The target is the phage gp6-like head-tail connector protein.

Target sequence: MEETKQFHPLLAVFKERMKIFHDAEDGNLSRMLTSSEKAILDLTGAFDLSDSRTEELVLERARYLYNDQVEFFFTNFQGELLELSLQNHPIGGKEC

Starting nanobody, numbered sequentially like the target: EVQLVESGGGLVQAGGSLRLSCVASGISIELKVMAWYRQPPGNERDWVATILGGLSAYADSVKGRFTVSRDNAKNTLYLQMNSLEPEDTATYYCWDVKNKIWGQGTLVTVSS

Every structure and outcome here is a computed prediction, and none rests on a binding measurement.

What does p.Gly54Arg + p.Lys100Phe do to the starting nanobody? Its Gly54, in CDR2, makes a backbone hydrogen bond to the target's Gln78, while Lys100, in CDR3, bonds to the target's Gly45 backbone and lies against Phe47. The design ranks far lower, so the starting sequence remains the template, meaning the best design so far. No reliable pose emerges. Phenylalanine cannot make lysine's side-chain bond, and arginine may crowd glycine's place, but either change could be responsible.

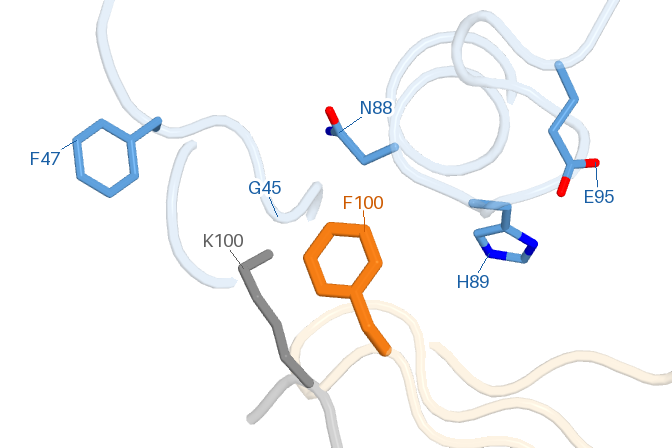
The p.Lys100Phe change near target Gly45 and Phe47, with the old side chain gray, the new one orange and target residues blue. The close-ups each come from a single predicted structure, whose polar contacts are dashed; a bond that most other predictions lack is treated as absent in the text.

How does p.Val97Phe + p.Lys98Arg fare in CDR3? The binder's Val97 rests on the target's Thr44, and Lys98 forms a salt bridge with target Asp42. This pair also ranks far below the template, and its placement is uncertain. Arginine keeps the positive charge, so added bulk is a plausible cause.

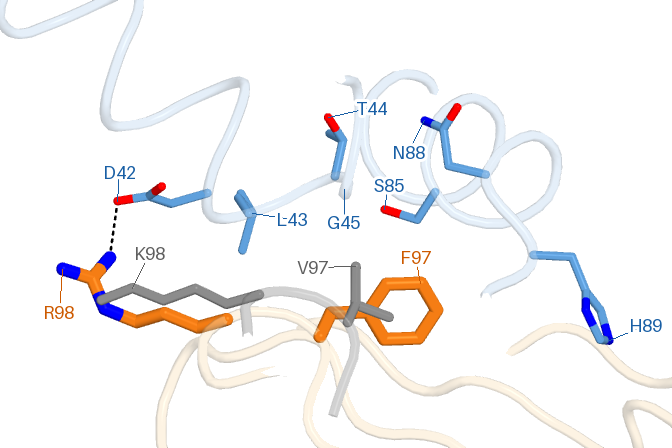
The p.Val97Phe + p.Lys98Arg changes beside target Asp42, Thr44 and Gly45.

What about p.Leu52Trp + p.Gly53Val in CDR2? Leu52 sits against the target's hydrophobic Phe74, Leu81 and Leu82, while Gly53 only grazes Phe74 and Gln78. The result ranks much lower, with no dependable model of the complex. Tryptophan may be too large for leucine's space, though its effect cannot be separated from valine's.

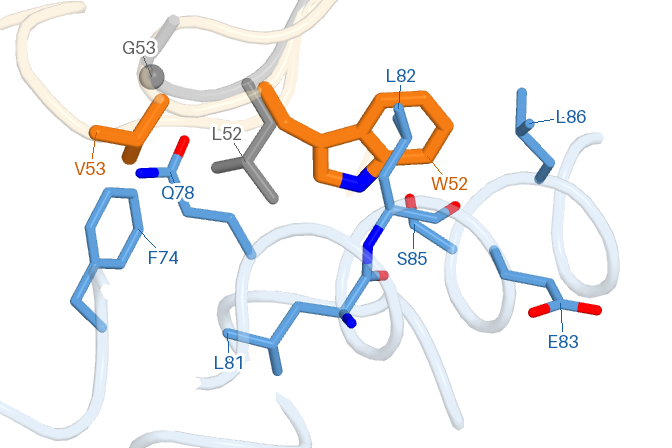
The p.Leu52Trp + p.Gly53Val variant laid onto the earlier pose, near target Phe74, Gln78, Leu81 and Leu82.

What follows from p.Ala35Val, at a CDR1 residue that just brushes the target's His89? The design ranks lower and is set aside. Valine makes fuller contact with His89, so the contacts alone do not explain the drop.

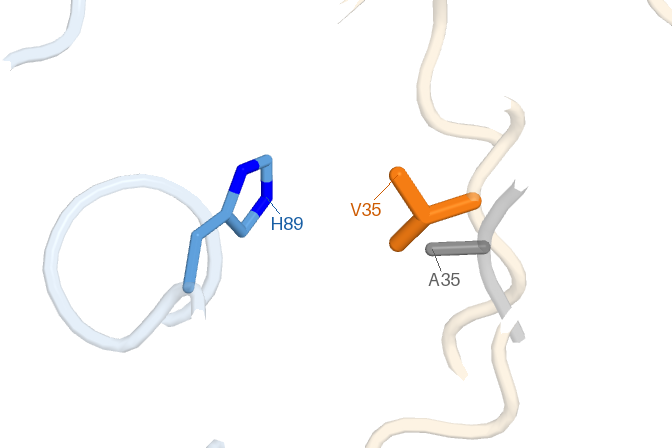
The p.Ala35Val change next to target His89.

What happens with p.Lys98Thr? The binder's Lys98 pairs with the target's Asp42, but also lies close to the positively charged target Lys38. This design ranks higher and becomes the template. Thr98 stays against Asp42 and hydrogen-bonds to its backbone, while binder Lys100 loses its bond to target Gly45. Relief from charge repulsion, together with a short polar side chain's fit, probably outweighs the lost salt bridge.

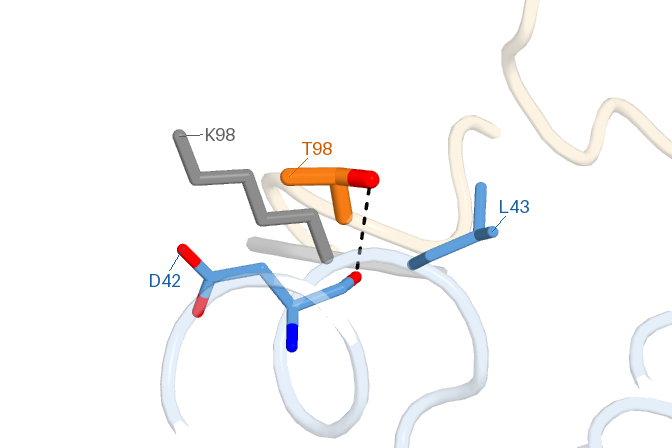
The p.Lys98Thr change beside target Asp42 and Leu43.

Where does p.Val33Leu + p.Thr98Leu land? Val33, in CDR1, contacts the target's Leu43 and Ser85, and Thr98 holds the backbone of target Asp42. It ranks far lower than the template, and the prediction cannot settle on a pose. Both side chains grow and threonine's hydroxyl disappears, so crowding or a lost hydrogen bond could be at work.

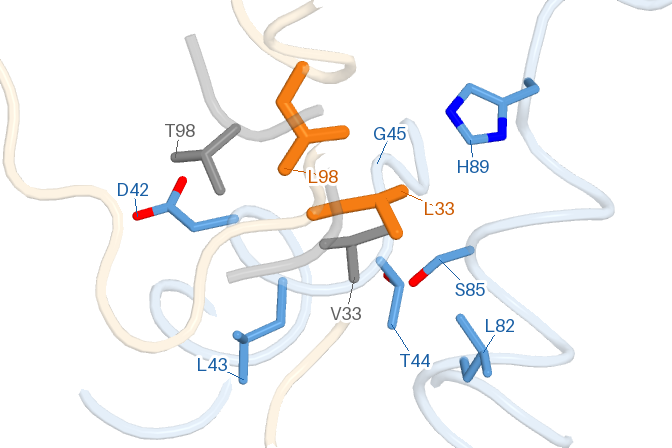
The p.Val33Leu + p.Thr98Leu changes near target Asp42, Leu43 and Ser85.

And p.Gly54His + p.Trp95Phe? The binder's Gly54 bonds through its backbone to target Gln78, and Trp95, in CDR3, lies against target Pro90. The pair ranks lower and is not kept. Both contacts survive, but CDR3 shifts: Thr98 leaves target Asp42 for the Leu43 backbone, and Val97 moves from target Thr44 to His89. Framework Tyr37 also reaches target Ile91. The smaller ring at 95 may support the loop less well, although histidine could contribute.

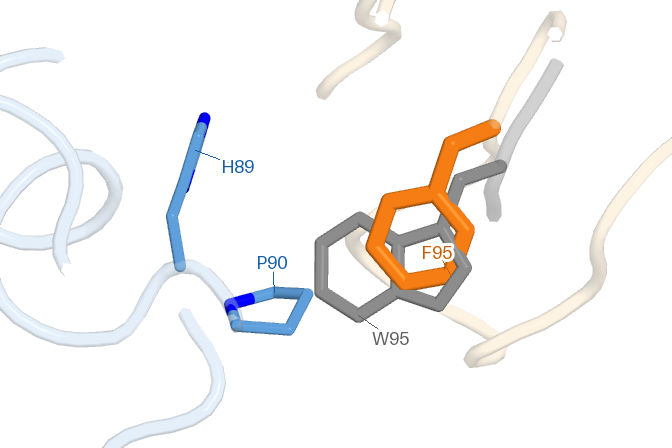
The p.Trp95Phe change beside target His89 and Pro90.

What comes of p.Leu52Tyr + p.Val97Tyr? Leu52 meets the target's Phe74, Leu81 and Leu82, and Val97 meets its Thr44. The design ranks far lower, without a trustworthy pose. Each position has now received an aromatic ring in separate designs with the same result, which suggests limited room, though neither change is tested alone.

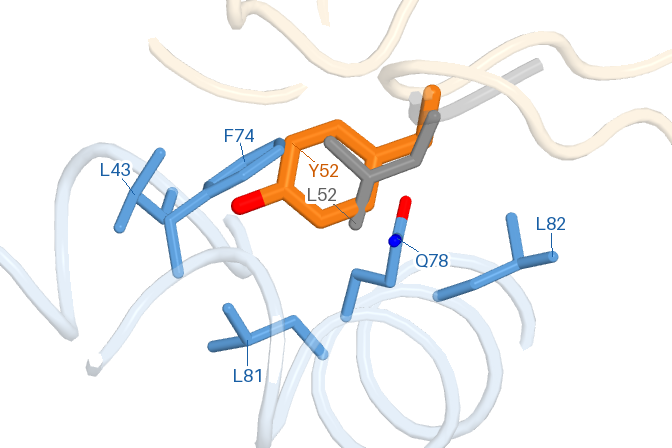
The p.Leu52Tyr change among target Phe74, Leu81 and Leu82.

What is the effect of p.Ser56Asn, at a CDR2 residue in faint contact with the target's Leu82? It ranks lower, leaving the template in place. Asparagine is just as marginal there, and binder Lys100 bonds to the target's Gly45 backbone and meets Phe47. These contacts offer no clear reason for the decline.

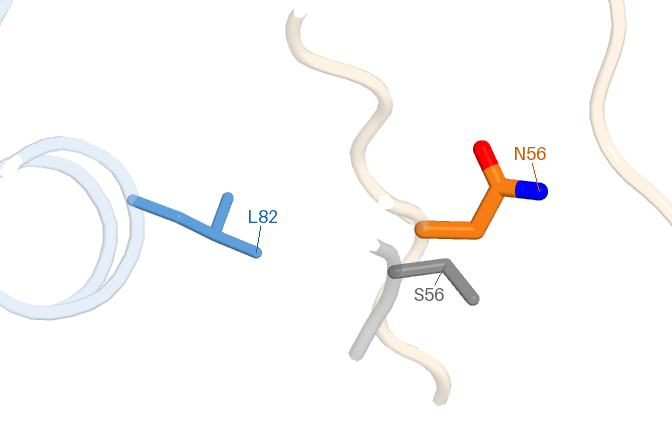
The p.Ser56Asn change near target Leu82.

How does CDR2 respond to p.Leu52Asn + p.Leu55Arg? Leu52 occupies the target's hydrophobic patch around Leu81, and Leu55 leans on target Gln78. The design ranks far below the template and has no convincing placement. Polar asparagine is probably a poor partner for that patch, but the new charge at 55 may matter too.

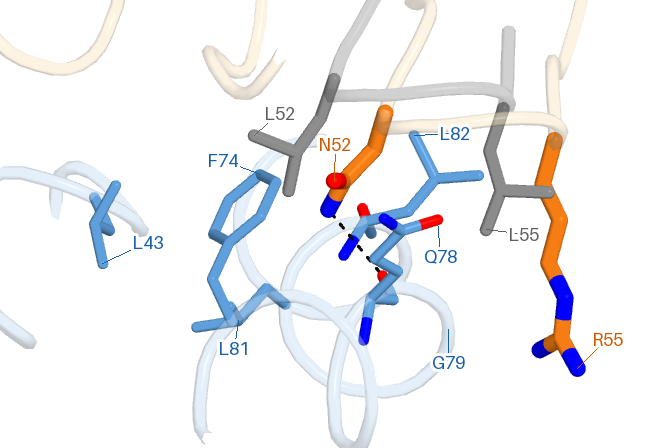
The p.Leu52Asn + p.Leu55Arg changes near target Phe74, Gln78, Leu81 and Leu82.

What does p.Gly54Tyr + p.Thr98Arg bring? The binder's Gly54 has its backbone bond to target Gln78, and Thr98 bonds to the target's Asp42 backbone. Together the changes rank far lower. Arg98 forms a salt bridge with Asp42 and touches target Leu41, but Tyr54 loses the Gln78 bond and only skims the surface. Framework Trp47 comes off target His89, and binder Ala57 off target Leu86. The salt bridge apparently cannot offset this wider rearrangement.

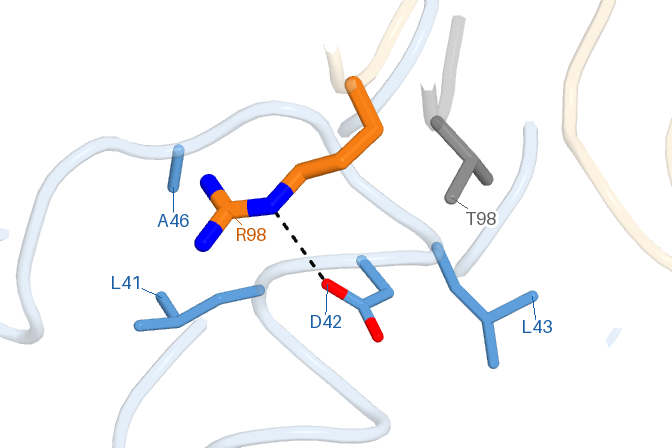
The p.Thr98Arg change beside target Leu41 and Asp42.

What of p.Ala35His, where the binder's alanine lightly touches the target's His89? This single change ranks far lower. His35 merely grazes target Ser85 and Leu86, and binder Thr50 loses its hydrogen bond to His89. With valine also ranking lower, position 35 seems to need a small residue that leaves room for the target's histidine.

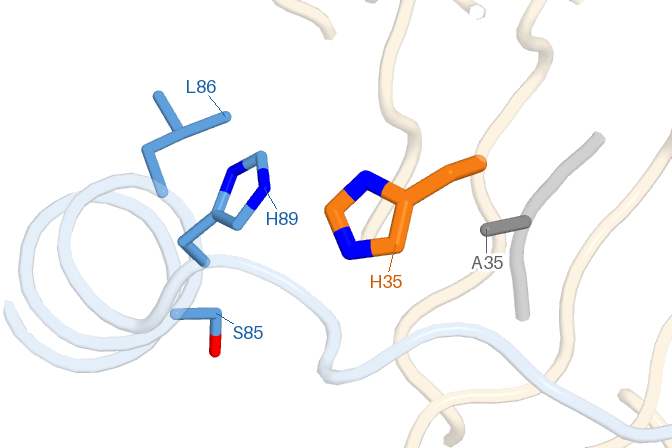
The p.Ala35His change near target Ser85, Leu86 and His89.

How does p.Leu55His + p.Trp95Ala compare? Leu55 lies along the target's Gln78, and Trp95 against its Pro90. The template stays, as this design ranks lower. His55 contacts target Gln78 and Gly79, but Ala95 makes no lasting contact. As with phenylalanine at 95, binder Thr98 slides from target Asp42 to Leu43, and Val97 from Thr44 to His89. The repeated shift suggests that tryptophan helps position CDR3.

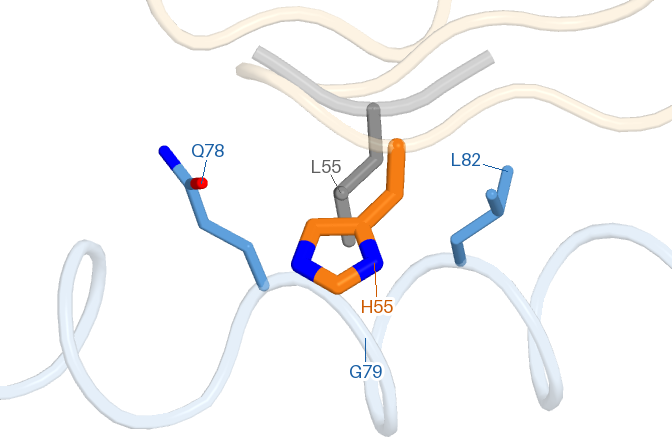
The p.Leu55His change beside target Gln78 and Gly79.

What results from p.Val33Pro + p.Val97Gly? Val33 touches the target's Leu43 and Ser85, while Val97 rests on its Thr44. The design ranks higher and takes over as the template. Pro33 keeps valine's contacts, and Gly97 only brushes target Gly45. Elsewhere, binder Thr50 settles against target His89, Leu55 reaches target Leu82, and Lys100 bonds to the Gly45 backbone again. Proline may stiffen CDR1 and glycine may let CDR3 sit closer, but neither can be credited alone.

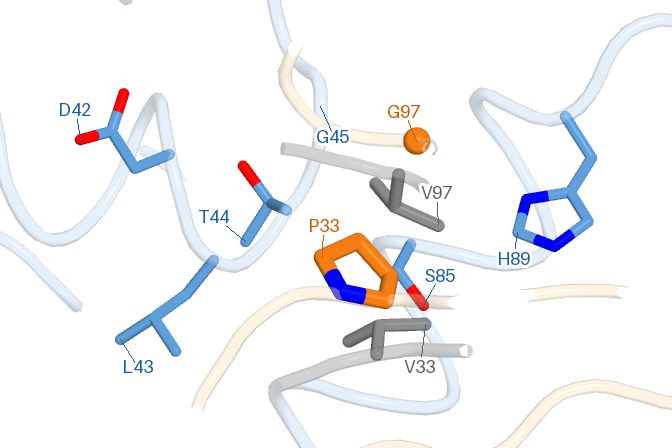
The p.Val33Pro + p.Val97Gly changes near target Leu43, Thr44, Gly45 and Ser85.

What does p.Gly53Leu + p.Leu55Thr do? Gly53 hardly reaches the target's Phe74 and Gln78, and Leu55 now contacts target Gln78 and Leu82. Ranking higher, this pair is carried forward as the template. Leu53 nestles against target Leu43, Phe74 and Gln78, while Thr55 retains only Gln78. Binder Leu52 trades target Phe74 for Leu43. Filling hydrophobic space that glycine left empty is a likely benefit, though threonine's share is unknown.

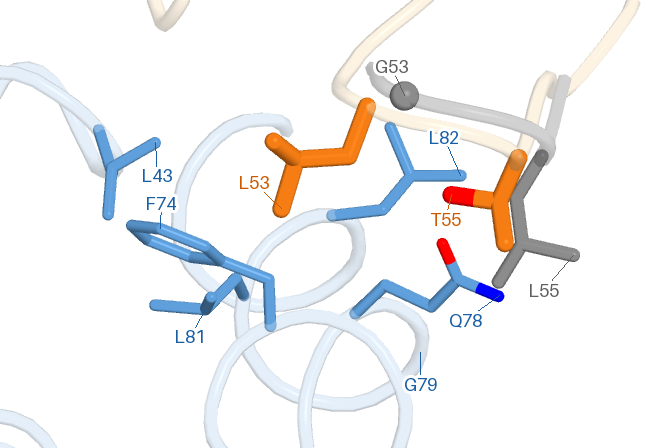
The p.Gly53Leu + p.Leu55Thr changes among target Leu43, Phe74, Gln78 and Leu82.

How does p.Leu53Met + p.Thr98Ile turn out? Leu53 fits against the target's Leu43, Phe74 and Gln78, and Thr98 bonds to its Asp42 backbone. The design ranks far lower and is dropped. Met53 loses Gln78, and Ile98 touches Asp42 without a hydrogen bond. Although binder Thr55 gains target Leu82, Gly54 loses its Gln78 bond, Leu31 leaves target Phe74, and Thr50 leaves Leu82. Both ends of the interface appear to loosen.

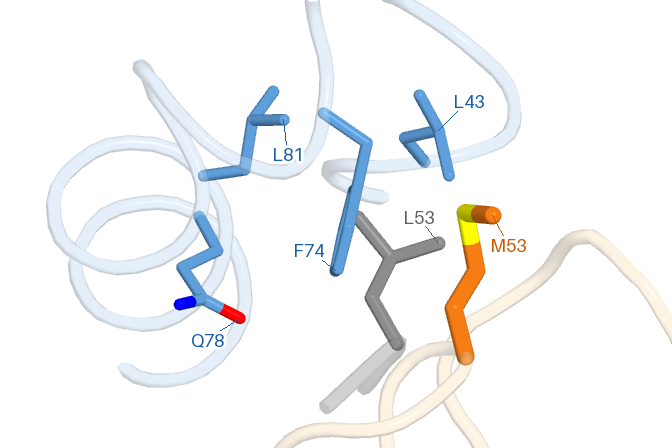
The p.Leu53Met change near target Leu43, Phe74 and Gln78.

The best design overall carries p.Val33Pro + p.Gly53Leu + p.Leu55Thr + p.Val97Gly + p.Lys98Thr. It ranks far higher than the start, and its interface is predicted with confidence.

Its sequence: EVQLVESGGGLVQAGGSLRLSCVASGISIELKPMAWYRQPPGNERDWVATILLGTSAYADSVKGRFTVSRDNAKNTLYLQMNSLEPEDTATYYCWDGTNKIWGQGTLVTVSS

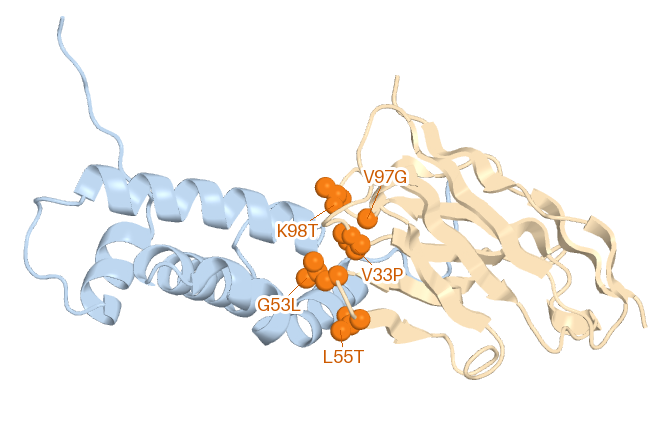
The whole final complex, with the target pale blue, the binder pale orange and side chains that differ from the start as orange spheres.

So what does this target want from a binder? The predictions favor aliphatic side chains over its Leu43, Phe74, Leu81 and Leu82, supplied by the binder's Leu31, Pro33, Leu52 and Leu53. Beside them, Gly54 bonds to target Gln78 and Thr55 rests against it. Target His89 and Pro90 are held by the binder's Tyr37, Thr50, Trp95 and Trp102, with a small Ala35 leaving room and Trp47 covering target Leu86. Binder Glu44 and Arg45 meet target Lys94 and Gly93, respectively.

In CDR3, the predictions favor glycine at 97, a short, neutral hydrogen-bonding residue at 98 for the target's Asp42 backbone, and lysine at 100 for its Gly45 backbone. They argue against enlarging position 35 or putting asparagine at 56. Less certainly, because these changes come in pairs, they discourage aromatic rings at 52 or 97, a polar residue at 52, bulk at 54, a smaller residue at 95, and long cationic or hydrophobic side chains at 98.